Designing a minibinder against a Sphingomonadaceae gamma-glutamylcyclotransferase

Target sequence: MERFFFYGTLQRGGGNWRALGIARRARFLGTDRVAGRLFDLGPYPAALLGPPGTIRGELFEAVDPGLIADLDALEGYDPRHPERSEYLRRRVTTRNGTACWAYHYRALPRHARAMPAGVWPAAR

Starting binder: MSEMEREMREMIGELAEMLAEAVKKVDPKSEKKYKKKFKKAAKEKNPFKAYHAGKKIYHEFMDKNQ

Co-folded model of the target and the binder:
């Protein structure tokens, strides 16, 4: 079963969480953190994965085998041609020790604004 | 149209409106250009790919007008 770490609009209650029907297609496993830096792009965030920094997010385990293809389409990741992709899917191990997939940017858009707390949407 | 596709097309529409507002504020003479670019991207049959194409247009505009 494939596991995913979501840190943006695919978190519970988010727009893409609703639109992809995540509640019916994956089990929520809990909150967790991964090494990385989070950035605000406006309507959604982006991440660079790996040290330094920490990103908070949510873990899911897919129960629908078609989910990964829809996520890849949403993020613009083509596993057959990763060199064409702006967003990449990579293996990570969360702070709590869970191996999973996380999406990240190859290179950030220039308008990206750092979110040092590592939490999206920003706390108020 | 499936519920999933309808929801994603609504998300695409919201992104289009955010782009249109940003263009009106920063570069209003380009409004027709970006509406046309986004409309073409939204023609993608796979709604998830259409949303991604819309995101690319949004990033291009926002980067250009930092």
């Amino acid at each position: 079963m494939e596991r995913f770490f979501f840190y943006g609009t695919l978190q519970r209650g988010g727009g893409n969480w609703r639109a992809l029907g995540i509640a019916r297609r994956a089990r929520f496993l809990g909150t967790d953190r991964v090494a990385g830096r989070l950035f605000d792009l406006g309507p959604y965030p982006a991440a660079l994965l790996g040290p330094p920094g920490t990103i908070r997010g949510e873990l899911f385990e897919a129960v629908d085998p078609g989910l990964i293809a829809d996520l890849d389409a949403l993020e613009g990741y083509d596993p057959r041609h990763p060199e064409r992709s702006e967003y990449l899917r990579r293996r990570v191990t969360t702070r709590n020790g869970t191996a999973c997939w996380a999406y990240h940017y190859r290179a950030l858009p220039r308008h990206a604004r750092a979110m040092p707390a590592g939490v999206w949407p920003a706390a108020r | 149209m499936s519920e999933m596709e309808r929801e994603m097309r609504e998300m695409i529409g919201e992104l289009a409106e955010m782009l249109a507002e940003a263009v009106k504020k920063v570069d209003p003479k380009s409004e027709k250009k970006y509406k046309k670019k986004f409309k073409k991207a939204a023609k993608e049959k796979n709604p998830f790919k259409a949303y991604h194409a819309g995101k690319k247009i949004y990033h291009e505009f926002m980067d250009k007008n930092q």

All structures and changes in binding described here are computed predictions, not measurements.

1. Binder L15, in helix 1, rests against target loop residue P43. What does the substitution L15F do? Prediction: It is expected to enhance affinity and becomes the current lead. F15 lies against target Y44, suggesting that an aromatic ring suits this loop.

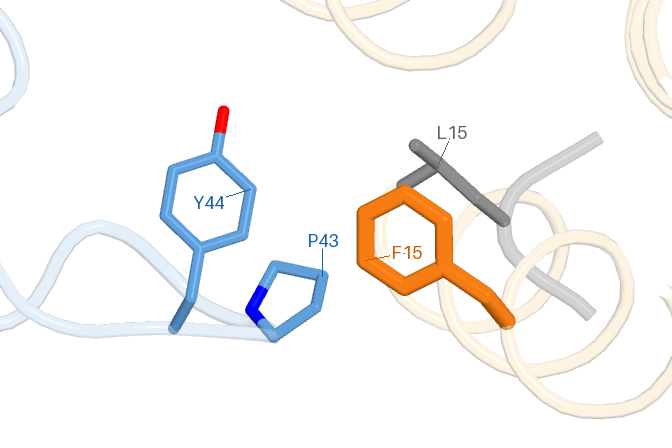
L15F near target P43 and Y44, with the old side chain gray, the new one orange and target residues blue. Dashes in these pictures mark polar contacts in a single prediction; the text counts only contacts that most of the models share.

2. In helix 1, binder E7 touches target A19, and M11 covers target G15 and A19. How does E7M with M11V fare? Prediction: It scores below the current lead. M7 adds contact with target R18, but V11 keeps only G15. Valine may be too short, though either substitution could be responsible.

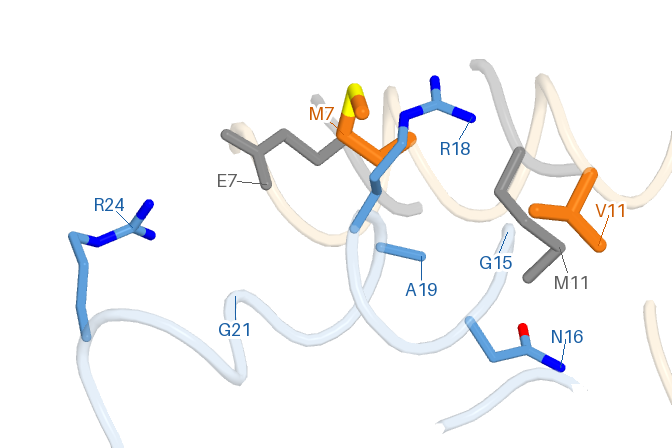
M11V and E7M near target G15, R18 and A19.

3. Binder M4, early in helix 1, lies against target L20 and D70. What follows from M4Y? Prediction: The calculation strongly disfavors it. Y4 keeps L20 but trades D70 for target G21 and R25. A rigid ring probably fits less well than flexible methionine.

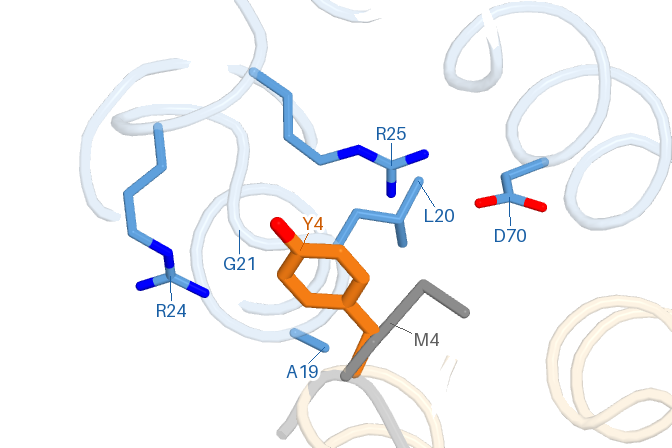
M4Y near target L20, G21, R25 and D70.

4. Binder L19 in helix 1 and Y58 in helix 3 both touch target P43, and Y58 hydrogen-bonds to the target's L41 backbone. What about L19R with Y58W? Prediction: The pair is expected to reduce affinity greatly. Both new residues only graze the target loop. Arginine may be a poor partner for nonpolar proline, but this variant cannot assign blame.

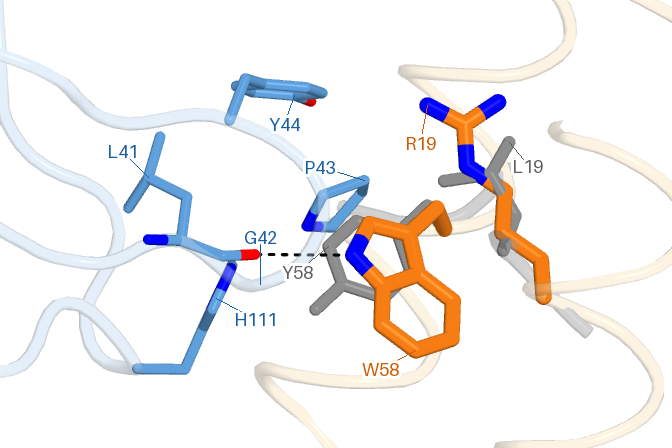
Y58W and L19R near target L41, P43 and Y44.

5. Binder M11 covers target G15 and A19, while M62 in helix 3 meets target H111. How do M11Q and M62N compare with the current lead? Prediction: Together they score far below it. Q11 hydrogen-bonds to target N16, and N62 still touches H111. The new bond may not repay the loss of two hydrophobic side chains.

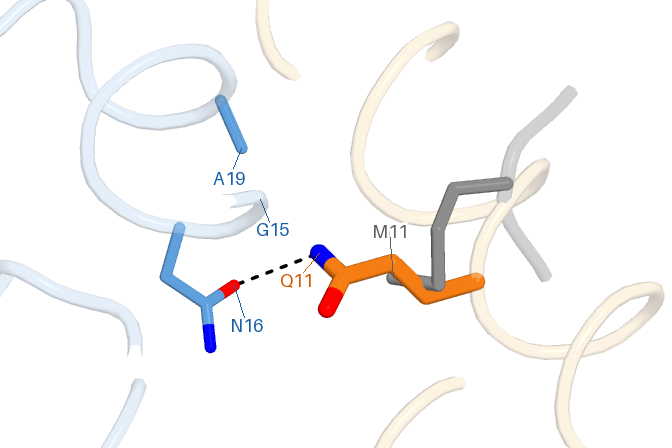
M11Q near target G15, N16 and A19, with the old binder laid onto the new pose.

6. Binder E3, in helix 1, forms a salt bridge with target R24. What is the effect of E3D? Prediction: Affinity is expected to stay about the same, and the current lead is kept. The shorter D3 makes no lasting contact, so the bridge seems to contribute little.

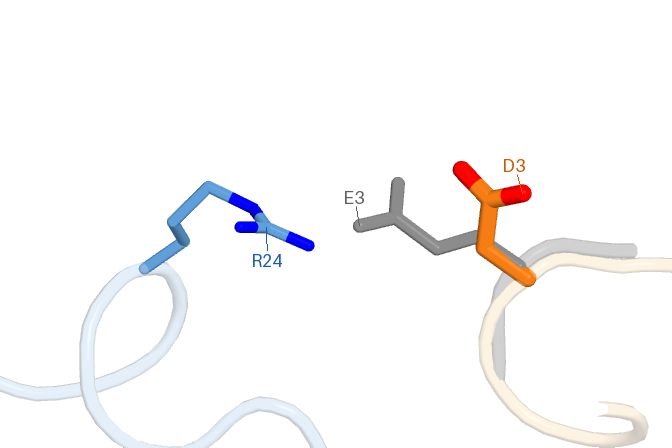
E3D near target R24.

7. Binder Y58 bonds to the target's L41 backbone and rests on P43. What does Y58W do alone? Prediction: It scores about level with the current lead and is not adopted. W58 preserves both contacts and adds target Y44. This tolerance points to L19R, or the combination, as the trouble in variant 4.

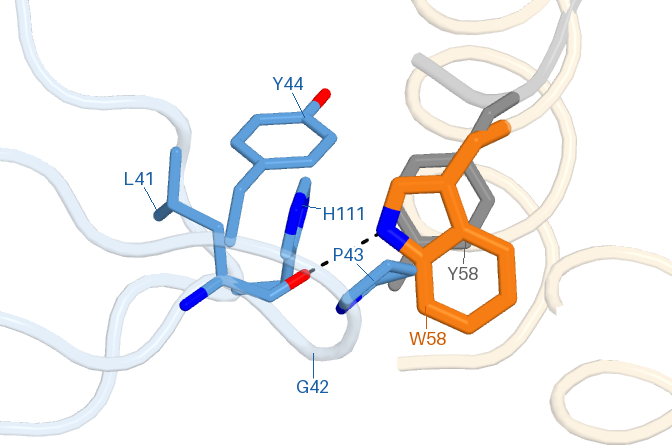
Y58W near target L41, P43 and Y44.

8. Binder E3 pairs with target R24, and M11 spans target G15 and A19. Where does E3N with M11L land? Prediction: It is disfavored by the calculation. N3 loses the bridge, and L11 touches target G15 and N16 but not A19. Since the bridge seemed dispensable, branched leucine is the likelier cause.

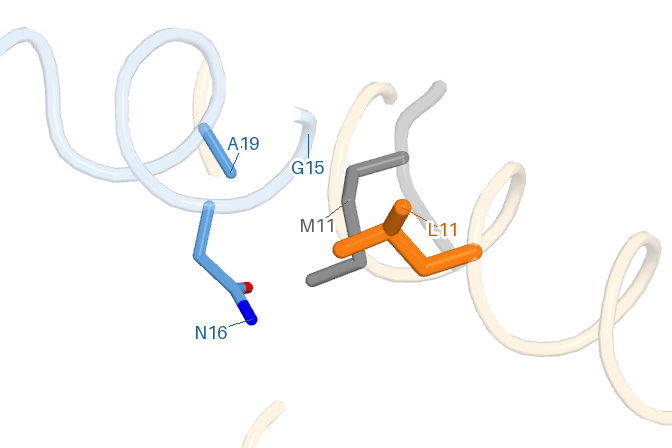
M11L near target G15, N16 and A19.

9. In helix 3, binder Y51 hydrogen-bonds to target N16 and rests on L74. Binder H59 bonds to target Y44 and Y105 and touches P109. What comes of Y51R with H59N? Prediction: The variant is expected to reduce affinity. N59 keeps both bonds and adds one to target H111, while R51 only brushes the target. Losing the tyrosine's ring and bond is the more plausible cost.

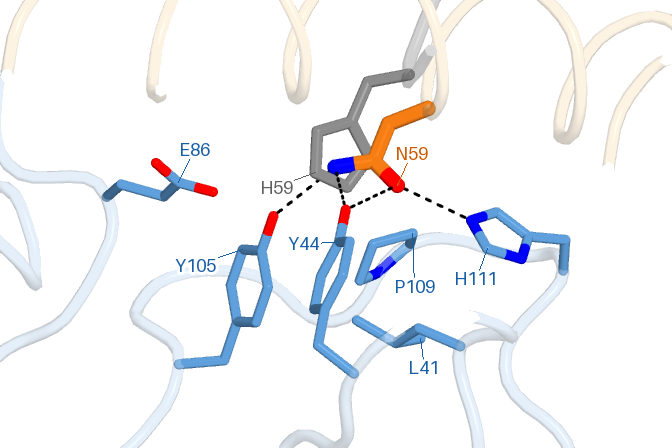
H59N near target Y44, Y105, P109 and H111.

10. Binder M11 lies over target G15 and A19, and terminal Q66 touches target H111. How does M11V with Q66P fare? Prediction: It scores below the current lead. V11 again misses A19, and P66 only skims target R113. The echo of variant 2 suggests that valine lacks reach, though proline may contribute.

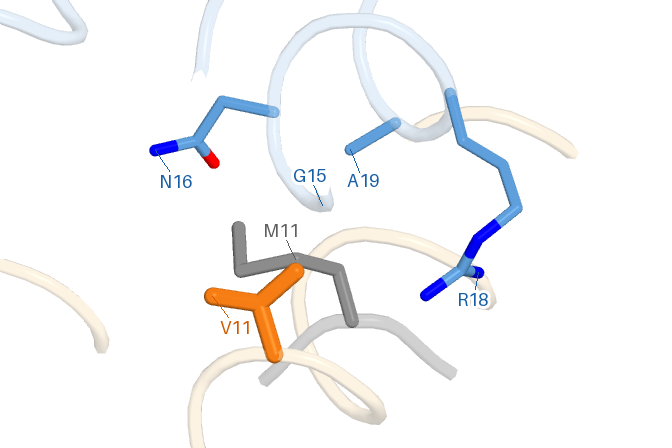
M11V near target G15 and A19.

11. Binder E3 pairs with target R24, and H59 bonds to target Y44 and Y105. What do E3T and H59F do? Prediction: They are expected to reduce affinity sharply. T3 has no stable partner. F59 contacts target L41, Y44 and H111 but cannot hydrogen-bond to the tyrosine hydroxyls, which probably explains most of the drop.

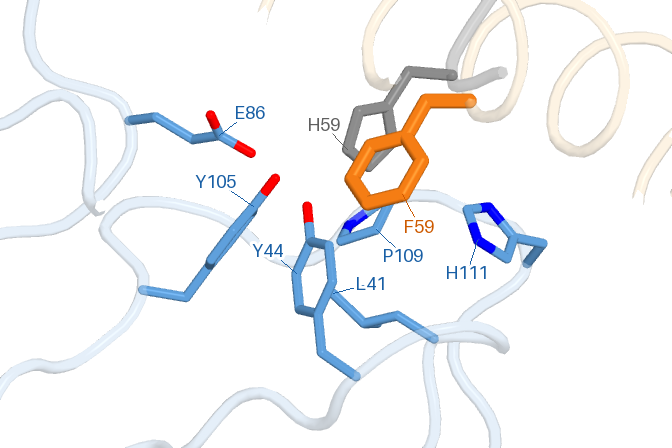
H59F near target L41, Y44, Y105 and H111.

12. In helix 3, binder H52 bonds to the backbone of target A73 and L74 and touches E75, while H59 bonds to target Y44 and Y105. What about H52N with H59N? Prediction: The pair is favored by the calculation and joins L15F in the current lead. Both asparagines keep those bonds, and N59 adds target H111. Compact amides may suit these polar sites, but neither substitution can be credited separately.

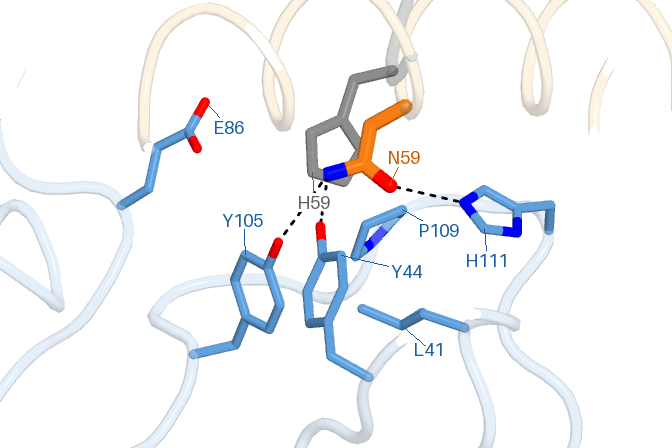
H59N near target Y44, Y105 and H111.

13. Binder M4 touches target L20 and D70. Binder Y58 now contacts target L41, P43 and H111. What follows from M4Q with Y58W? Prediction: The variant scores below the current lead. Q4 keeps only L20. W58 retains the L41 backbone bond and lies against target P43 and Y44. Tryptophan was tolerated in the previous lead, so polar glutamine is the stronger suspect.

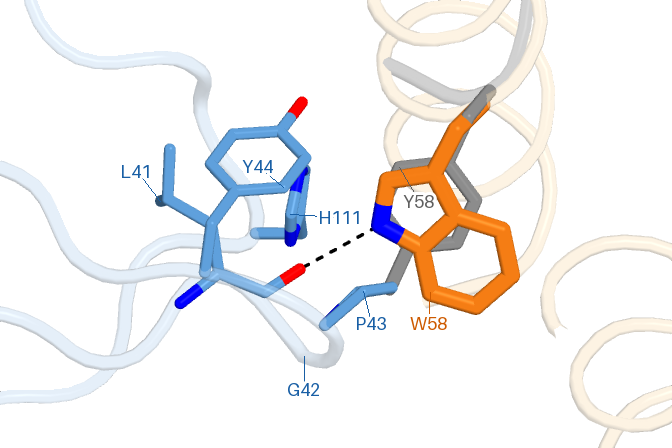
Y58W near target L41, P43, Y44 and H111.

14. In helix 1, binder M4 meets target L20 and D70, and M8 meets target A19 and L20. How does M4Q with M8L fare? Prediction: It is strongly disfavored by the calculation. Both replacements touch only A19. Withdrawing two side chains from hydrophobic L20 probably loosens this end of the interface.

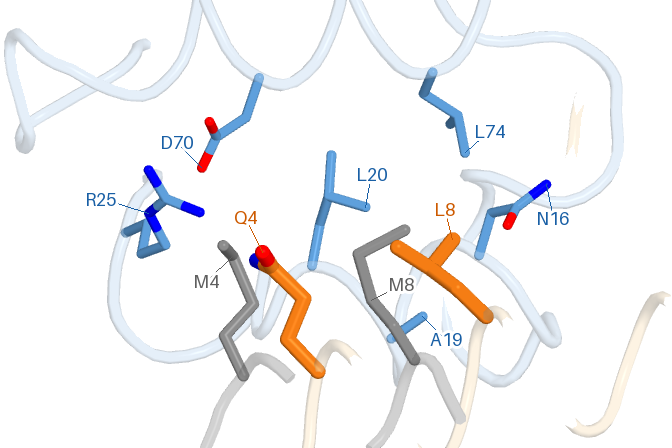
M4Q and M8L near target A19, L20 and D70.

15. Binder E14 in helix 1 forms a salt bridge with target R18. Binder F48 in helix 3 sits against target L20, D70, A73 and L74. What do E14Q and F48R do? Prediction: A large reduction in affinity is expected. Q14 loses the bridge, and R48 makes only faint contact, even with acidic D70. This mostly nonpolar patch likely prefers a ring, although the two losses cannot be separated.

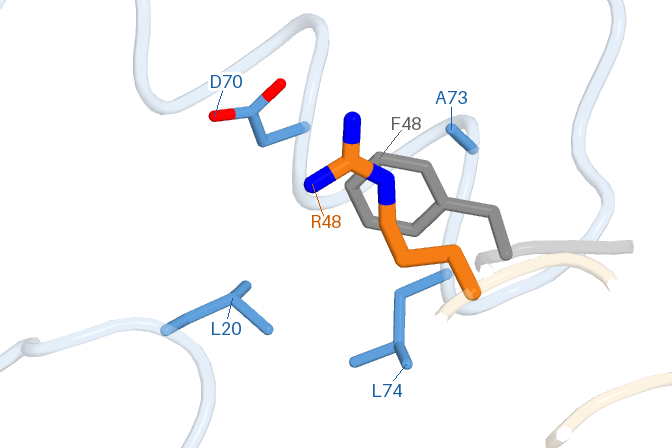
F48R near target L20, D70, A73 and L74.

16. Binder N52 bonds to the backbone of target A73 and L74, and Y58 to that of target L41. Where does N52D with Y58L land? Prediction: It scores far below the current lead. The complex cannot be modelled reliably, so contacts offer no explanation. Chemically, both substitutions remove side-chain hydrogen-bond donors, which might matter beside backbone carbonyls.

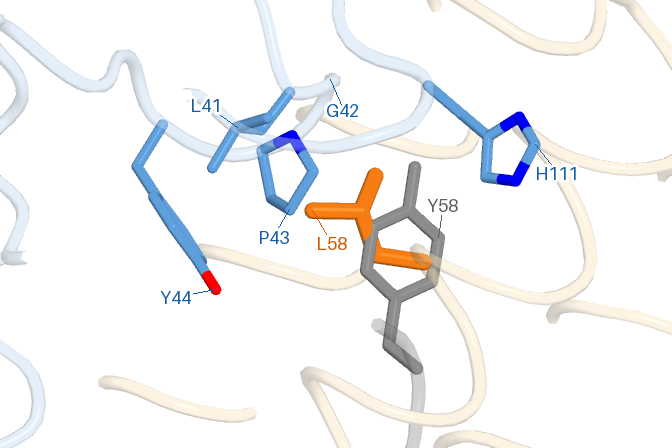
Y58L near target L41, P43 and H111.

17. Binder M8 rests on target A19 and L20. What does M8L do alone? Prediction: It is expected to reduce affinity. L8 only grazes target N16, A19 and L74, suggesting that methionine's reach matters as well as its hydrophobicity. The larger drop in variant 14 implies an added cost from M4Q.

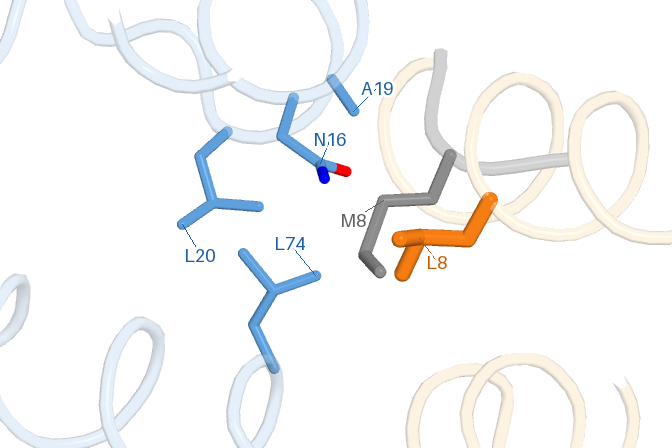
M8L near target N16, A19, L20 and L74.

The best design overall is variant 12, carrying L15F, H52N and H59N. It scores far above the starting binder, and its interface is predicted with confidence.

Final binder: MSEMEREMREMIGEFAEMLAEAVKKVDPKSEKKYKKKFKKAAKEKNPFKAYNAGKKIYNEFMDKNQ

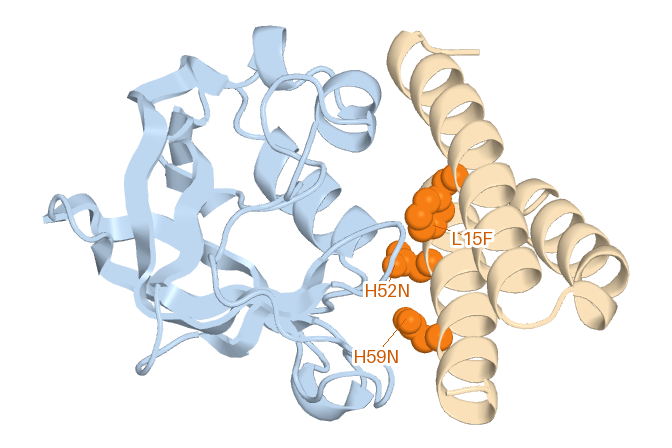
The final complex, with the target pale blue, the binder pale orange and the side chains that differ from the start as orange spheres.

Along binder helix 1, the predictions favor long, flexible methionines at 4, 8 and 11, covering target G15, A19 and L20. They also favor phenylalanine at 15 and a nonpolar residue at 19, beside the target loop holding P43 and Y44. The salt bridge from binder position 3 appears optional.

Along helix 3, they favor aromatic residues at 48 and 51 against target L74, and a ring that can donate a hydrogen bond at 58, near target L41. Asparagines are favored as a pair at 52 and 59, bonding to the target's A73 and L74 backbone and to its Y44, Y105 and H111.

The calculation argues against tyrosine at binder position 4 and leucine at 8. With less certainty, because they come from paired substitutions, it also discourages glutamine at 4, branched or polar residues at 11, arginine at 19, 48 or 51, and side chains unable to donate hydrogen bonds at 52, 58 or 59.